The target is a bacterial CN hydrolase domain-containing protein.

Target sequence: MNYNVIIEKIDIEGQGRGVEVKVLIGQPLHEKGIEQLRNEITSNIEVDIVLFPEGYLFDEDALIEACELAKNYNVVIITSYRKDNKDRAVIIDKAGKIILERAKTFPDKTTELYEPLTIECEDSTIGYILCMEILKGLRDFKKVNKPINFIAHPIGVGMFSDEQFDEWINEAKSIAKTYSTIIFGASHADGSYRNCGVSIPIAYCIDSSGEPIFISKSDVRTRIVDLHSKKVKIFERVEL

Starting minibinder sequence: MTEAERKELLEMVERIADLILEADLDDEDREVMYMKLQAYRVQIKKNSVDYETMKAMLRALRQLVKETSR

Modelled complex:
Amino acid sequence: MNYNVIIEKIDIEGQGRGVEVKVLIGQPLHEKGIEQLRNEITSNIEVDIVLFPEGYLFDEDALIEACELAKNYNVVIITSYRKDNKDRAVIIDKAGKIILERAKTFPDKTTELYEPLTIECEDSTIGYILCMEILKGLRDFKKVNKPINFIAHPIGVGMFSDEQFDEWINEAKSIAKTYSTIIFGASHADGSYRNCGVSIPIAYCIDSSGEPIFISKSDVRTRIVDLHSKKVKIFERVEL
Amino acid sequence: MTEAERKELLEMVERIADLILEADLDDEDREVMYMKLQAYRVQIKKNSVDYETMKAMLRALRQLVKETSR
Repeated sequence: MNYNVIIEKIDIEGQGRGVEVKVLIGQPLHEKGIEQLRNEITSNIEVDIVLFPEGYLFDEDALIEACELAKNYNVVIITSYRKDNKDRAVIIDKAGKIILERAKTFPDKTTELYEPLTIECEDSTIGYILCMEILKGLRDFKKVNKPINFIAHPIGVGMFSDEQFDEWINEAKSIAKTYSTIIFGASHADGSYRNCGVSIPIAYCIDSSGEPIFISKSDVRTRIVDLHSKKVKIFERVEL
Repeated sequence: MTEAERKELLEMVERIADLILEADLDDEDREVMYMKLQAYRVQIKKNSVDYETMKAMLRALRQLVKETSR
């Protein structure tokens, strides 16, 4: 009897977590606490990774709470937090440890994306692009000399025109194809924000060939994507 | 718009970008204002808004930056 044949049949029926990576892509309203993050995680305990937008973590206290939440529910959290009136990139691992933390890259034409561009997490290489840093991603990720399993793209507010929406989607497609990596991102849901008008909420997931798994325009429903099967589960908003 | 008008507006975009980056703004305001400016840049490049309208929009954004800055 061939031991490998038996294992393959059993593995089909009992397939492990390592083959399936489930990403929750959320578009919360801005808040000072983390109640929306907590609700999404506690309602979806089988996800591996949660993506929340740039600036969702209002301050360092919110960051501490998010670290505890990641540990308690065994989930990676990819988002950003605010400190000293500035956005900072952050990835929190399943132990509640901050494994990536950096300043947002200065948005001039020439400044290269601040490092780290990637981090190792559970045998995966995770890339990180913060909001408008996507306009530098195609140029600057070329210095990463190893395969990237996926790039996460927390976005702050949404897009201020259809033309900008298309530009950012096209940048994401180019990055995914050029670096043979999945890229996904999401903005907040609140389109009316401060004195700056109304924006178009955006969320997306693009595969390593540059083909959309989904693109969401104004539709702020939470999605769970299986990065292996490319299947998307969409959650209806029944509250509010 | 003419190529000369487009070049003028893109130069104005660069000056407003510097203003936003140097202004005393919290990051939420800075990000939103910079995002709007970049949306205007794309519209100028695609010639999807006429010169007088775009110039007025750029002037309004510049004023908003100054009014919001501490």

All structures and binding changes described here are computational predictions, not experimental observations.

The starting sequence is the first working design, the one to beat. The first variant carries A39L on the binder's second helix, where alanine rests against the target's F160 and Q164. The predicted effect on affinity is detrimental. The variant cannot be placed reliably on the target, so leucine's contacts are unknown, but it may need more room than this spot offers. Alanine stays.

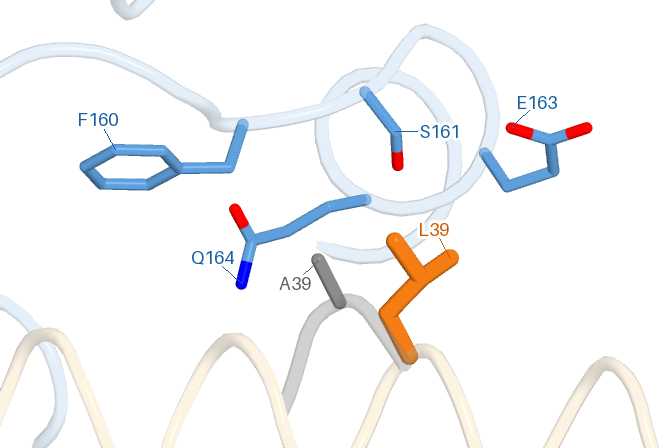
A39L, with the old side chain in gray, the new one in orange, and target residues F160, S161, E163 and Q164 in blue. Each close-up shows one of several predicted models, with close polar atoms joined by dashes; a bond that most other predictions lack is treated as absent in the text.

V32W replaces a valine on the same helix that nestles among the target's V157, F160, Y193 and C196. For binding to the target, the mutation is predicted to be harmful. Tryptophan keeps Y193 and C196 but loses V157 and F160, and binder residues K36, A39 and L64 each give up some packing. The large ring probably fits this hydrophobic patch poorly and displaces its neighbors, and it is not kept.

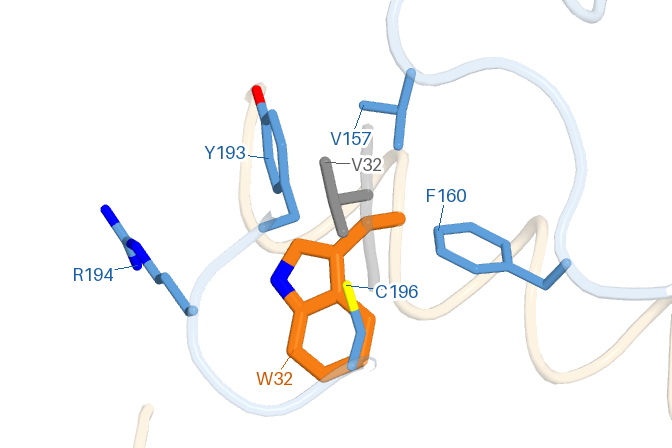
V32W among target residues V157, F160, Y193 and C196.

L21W+Y34I+A39Y changes three binder positions. L21, on the first helix, touches the target's F106 and P107; Y34 lies against P107 and M132 and hydrogen-bonds to the P107 backbone; and A39 meets F160 and Q164. Modelled binding is far worse than that of the working design. No trustworthy bound structure emerges. Added bulk and the loss of the tyrosine hydroxyl are both plausible causes, but their shares cannot be separated.

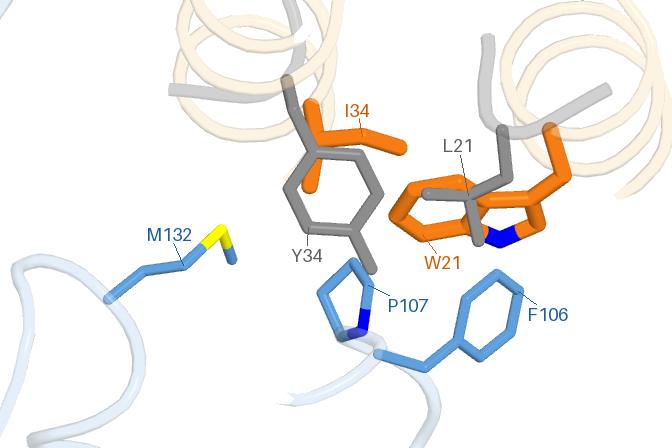
L21W and Y34I with target residues F106, P107 and M132.

K46R alters a lysine at the end of the second helix that only grazes the target's E163. No effect on affinity is expected. Arginine brushes the target's E163 and D166 without engaging either firmly. Exchanging one long, positive side chain for another probably matters little where contact is so light, and the working design keeps lysine.

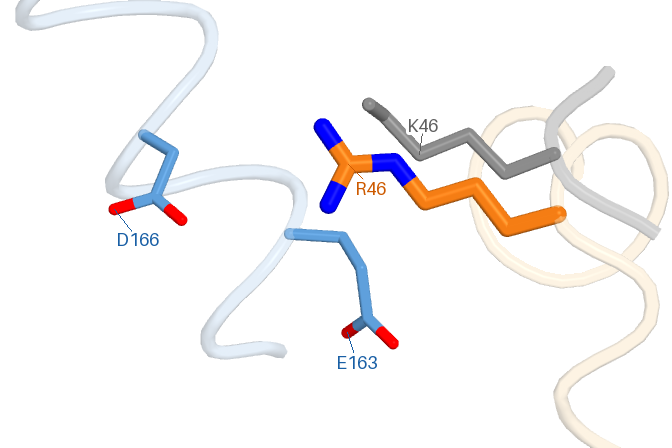
K46R near target residues E163 and D166.

A39Y now appears alone, replacing the methyl group that sits against the target's F160 and Q164. The model finds it harmful to binding. Tyrosine lies against the target's S161 instead, while the binder loses the contact of V32 with V157, that of K36 with F160, and the backbone hydrogen bond of M35 to Q164. Together with A39L, this suggests that a large residue here keeps the helix from seating closely.

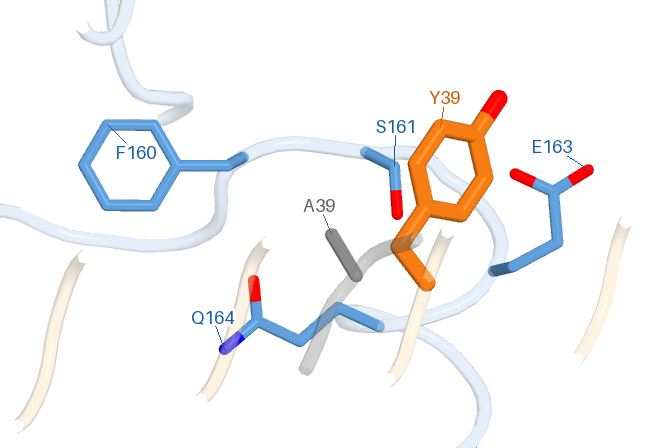
A39Y beside target residues F160, S161 and Q164.

D26R reverses a charge in the loop before the binder's second helix, where aspartate has only glancing contact with the target's N85 and R194. Predicted binding is on par with that of the working design. The arginine sits near the target's R194, also positive, while binder D27 gains a salt bridge to target K86. These changes may offset each other, or both may be minor. The mutation is not carried forward.

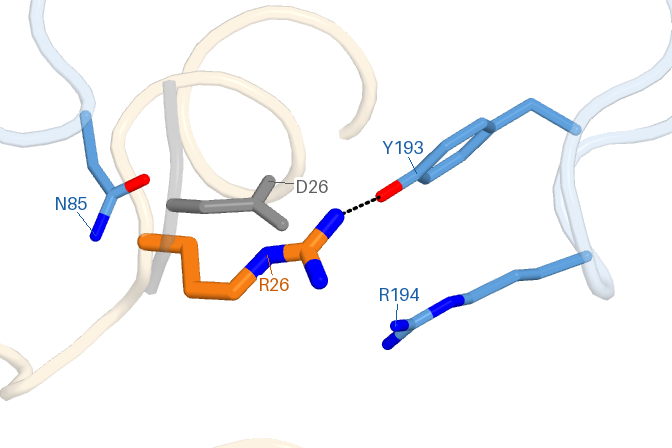
D26R with target residues N85, Y193 and R194.

M35F changes a methionine in the middle of the second helix, which is tucked against the target's M132, F160 and W168 and hydrogen-bonds through its backbone to Q164. The computed effect on affinity is strongly detrimental. There is no dependable bound arrangement to inspect. Both residues are hydrophobic, so shape is the likelier problem: methionine can bend to fit a space that a rigid ring cannot.

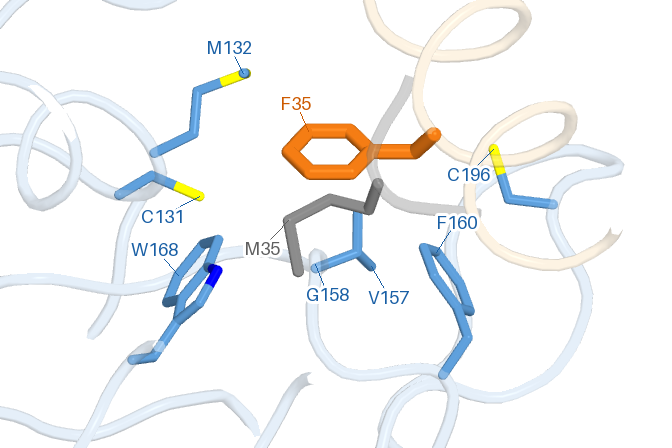
M35F amid target residues including M132, V157, F160 and W168.

D27E lengthens an acidic side chain at the start of the second helix. The aspartate touches the target's N85 and K86, shares a backbone hydrogen bond with N85, and bonds to the backbone of D87 while lying near its negative charge. For binding, the mutation is predicted to be highly beneficial, and it enters the working design. Glutamate retains contact with N85 and K86 and forms a salt bridge with K86. Elsewhere, binder Q38 settles against target M132, and binder R30 comes near the like-charged K86. The extra reach may let the helix sit better. The bridge alone is an unlikely explanation, since aspartate also forms it in the D26R variant without benefit.

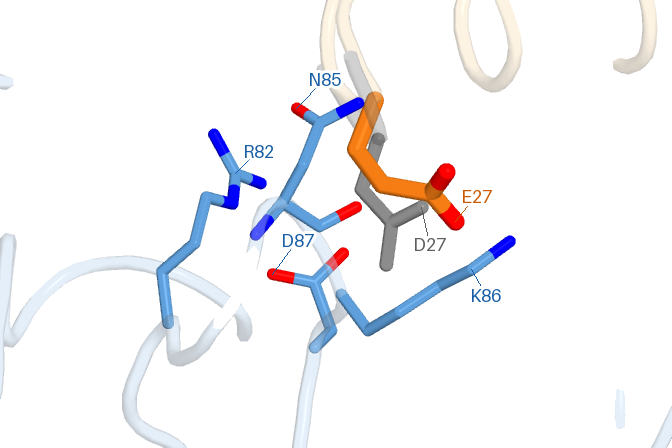
D27E with target residues R82, N85, K86 and D87.

K36S shortens a binder lysine that lies along the target's F160 and hydrogen-bonds to the backbone of C196. Binding is expected to be much worse than that of the updated working design. Serine touches C196 but provides neither the hydrogen bond nor the F160 contact. Lysine probably does two jobs here, with its carbon chain covering the aromatic ring and its amino group reaching the target backbone.

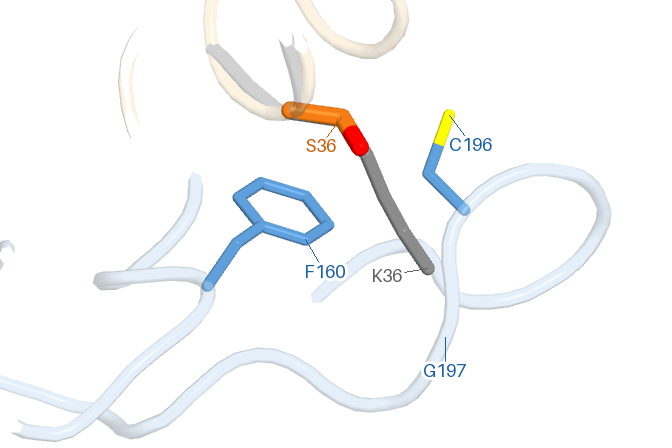
K36S next to target residues F160, C196 and G197.

M35W puts the largest aromatic side chain in place of the methionine that meets the target's M132, F160 and W168. It is predicted to be very harmful to binding. Tryptophan keeps those partners, adds the target's C131, I155, V157 and M159, and makes further contact with Q164, including a hydrogen bond. Farther away, however, binder L21 loses P107 and binder E27 loses N85. Accommodating the ring may shift the rest of the binder, so a longer list of local contacts need not mean a better interface.

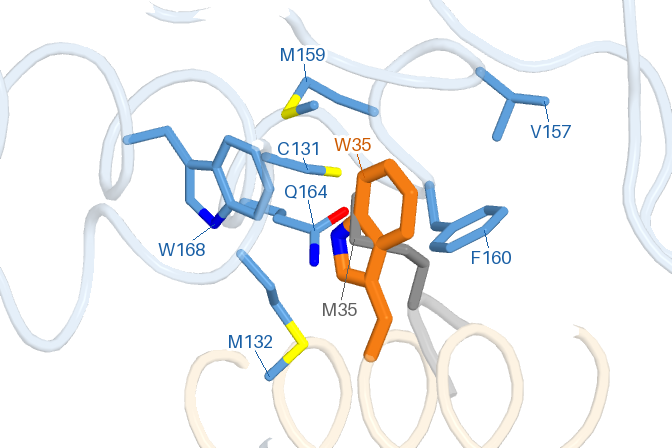
M35W surrounded by target residues including C131, M132, F160, Q164 and W168.

V32M+Q38M+Q43N runs along the second helix, where V32 occupies the target's patch of V157, F160, Y193 and C196, Q38 touches M132, and Q43 touches E163. The modelled effect on affinity is severely detrimental. Binder M32 holds only V157 and Y193, M38 and N43 hardly reach the target, and E27 loses its bonds to N85 and K86. The poorer fit at position 32 echoes V32W, although any of the three mutations could contribute. None is retained.

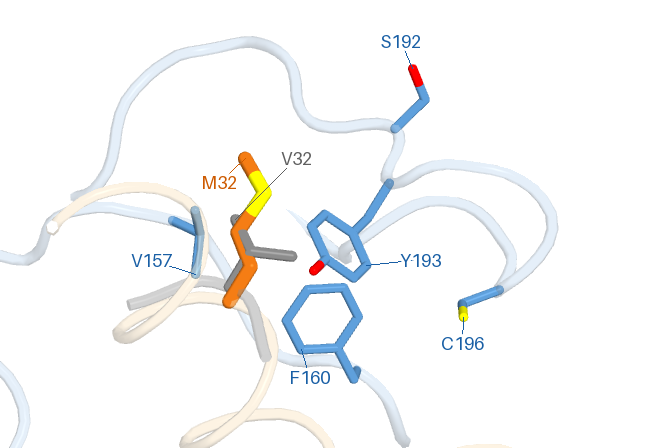
V32M with target residues V157, F160, Y193 and C196.

K36W offers a broad ring in place of the lysine that spans the target's F160 and the C196 backbone. The model predicts great harm to binding. It gives no reliable placement for this variant, so the reason is uncertain. Since serine also fares badly, the position seems to need lysine's slender reach and polar tip, for which bulk is no substitute.

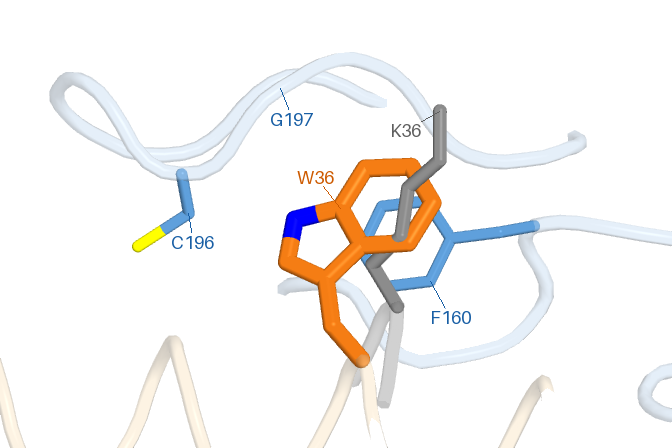
K36W near target residues F160, C196 and G197.

A39S adds a hydroxyl to the alanine facing the target's F160 and Q164. Predicted binding is better than that of the working design, so A39S is carried forward with D27E. Serine preserves both contacts and adds hydrogen bonds to the target's F160 backbone and to S161. It is apparently small enough to fit where leucine and tyrosine do not, while satisfying nearby polar groups. The gain comes even though binder E27 loses its salt bridge to K86, another sign that this bridge is not decisive.

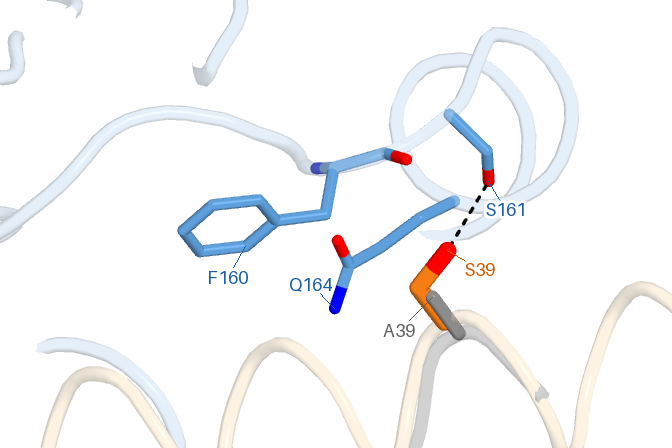
A39S beside target residues F160, S161 and Q164.

E28R+S39G+V42A removes that hydroxyl and changes two other binder residues: E28, which now only skims the target's H30, R82 and Y193, and V42, which rests on E163 and E167. The expected effect on affinity is detrimental. Binder R28 presses against Y193 and the similarly charged R82, G39 offers only a backbone hydrogen bond to S161, and A42 touches E163 and Q164. New salt bridges from binder D29 and K45 to target R194 and E167 do not compensate. Charge repulsion and the lost serine contacts are both reasonable suspects, and the whole set is dropped.

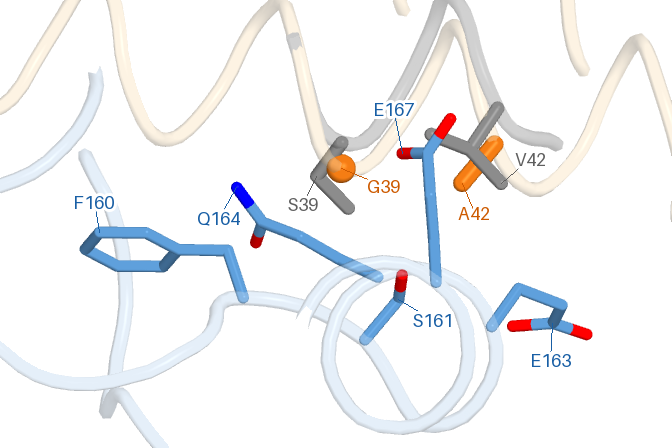
V42A and S39G with target residues F160, S161, E163, Q164 and E167.

K36T places a short, branched side chain where lysine contacts the target's F160 and bonds to the C196 backbone. For binding, the change is computed to be harmful. Threonine makes only faint contact with either residue, and binder M35 loses its contact with target V157, although binder D29 gains a salt bridge to R194. As with serine, insufficient reach is the likely cause, and lysine stays.

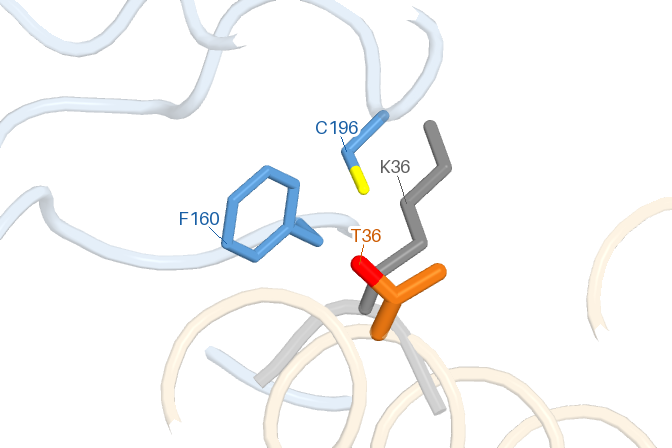
K36T alongside target residues F160 and C196.

E31I removes a binder charge that sits close to two acidic target residues, E54 and D87. Modelled binding is about level with that of the working design. Isoleucine touches the target's V157, and binder E28 forms a salt bridge with R82. Less repulsion and added packing might be expected to help, so the contacts do not explain this outcome. The mutation is not adopted.

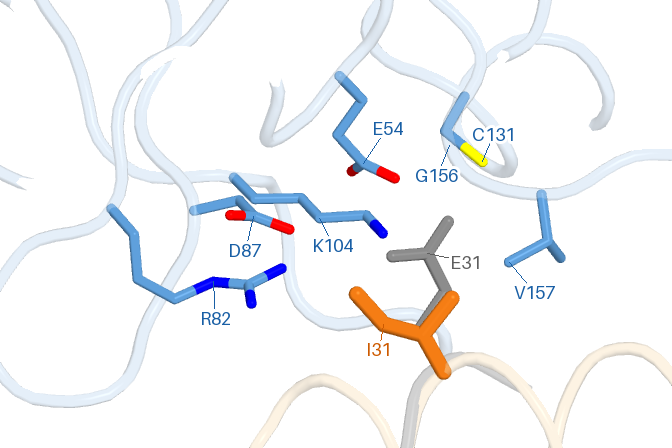
E31I among target residues including E54, R82, D87 and V157.

E14D+D26L+D29F alters three acidic binder residues. E14, on the first helix, forms a salt bridge with the target's K109, while D26 and D29 lightly brush N85 and N195, respectively. No appreciable effect on affinity is predicted. The shorter D14 keeps the bridge, L26 remains marginal, and F29 finds no consistent partner. The new hydrophobic groups probably bury too little surface to matter, and the working design is unchanged.

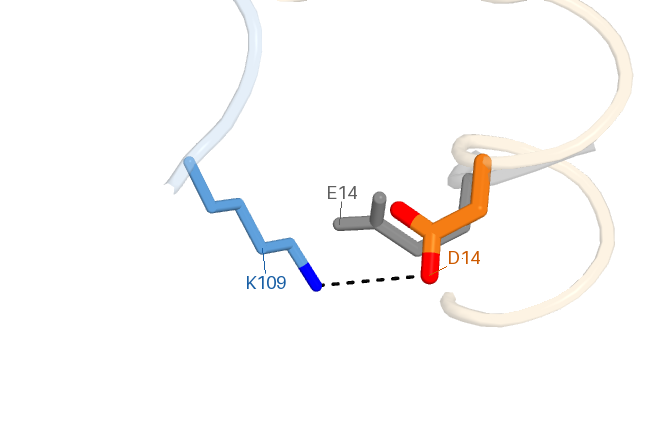
E14D with target residue K109.

E31D+Q38L+N47D changes the binder glutamate near the target's E54 and D87, the glutamine lying against M132, and a loop asparagine with no lasting target contact. Together the mutations are predicted to benefit binding, and all three are kept. Binder D31 remains near the acidic pair but now forms salt bridges with the target's R82 and K104. L38 gives M132 a nonpolar partner, and D47 still has no stable contact. Binder V42 gains contact with Q164, while Y34 loses its hydrogen bond to P107 and R41 its salt bridge to E167. Better charge pairing at 31 and hydrophobic packing at 38 are both plausible contributors, but neither is tested alone.

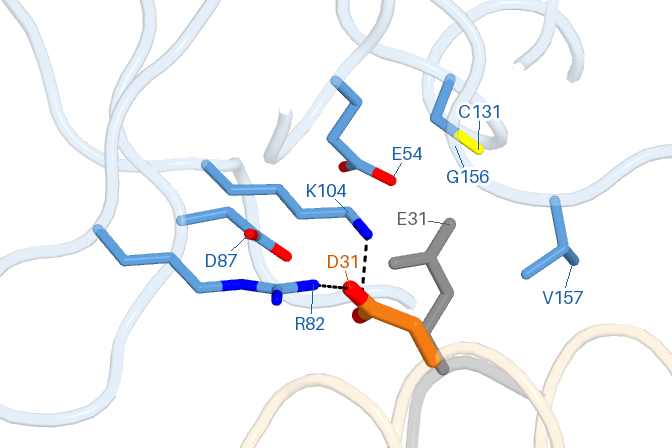
E31D with target residues including E54, R82, D87 and K104.

The best design of the series carries D27E+E31D+Q38L+A39S+N47D. Its interface is modelled with confidence, and its predicted binding is far better than that of the starting design.

Final sequence: MTEAERKELLEMVERIADLILEADLDEEDRDVMYMKLLSYRVQIKKDSVDYETMKAMLRALRQLVKETSR

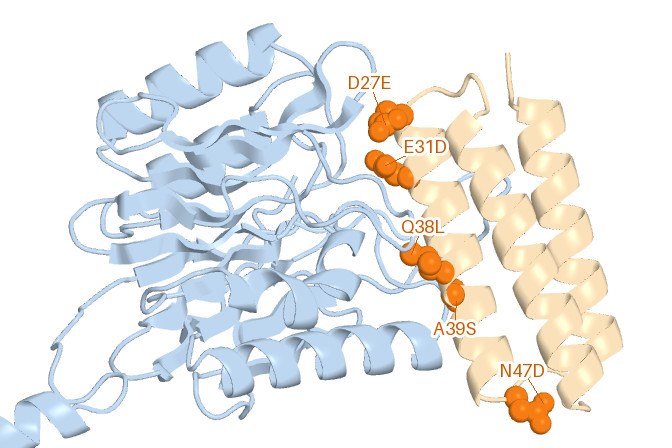
The whole final complex, with the target in pale blue, the binder in pale orange, and side chains that differ from the start as orange spheres.

Against this target, the predictions favor a binder whose second helix fits closely over the hydrophobic surface around the target's M132, V157, F160 and W168. Binder positions 32, 35, 36 and 39 carry the center of that interface. They favor a compact valine at 32, a flexible methionine at 35, a lysine at 36 that can both cover F160 and reach the C196 backbone, and a small serine at 39 that hydrogen-bonds to the loop bearing F160 and S161.

Around this center, glutamate at binder position 27, beside the target's N85 and K86, gives the largest predicted gain. Aspartate at 31, paired with the target's R82 and K104, and leucine at 38, against M132, are supported only as part of a group with N47D. Binder positions 14, 26, 29 and 46 tolerate the substitutions tried without any expected benefit.

The predictions argue against aromatic side chains at 32, 35 and 36, short ones at 36, and bulky ones at 39. They favor side chains that match the available space and reach nearby polar partners while leaving the rest of the helix seated.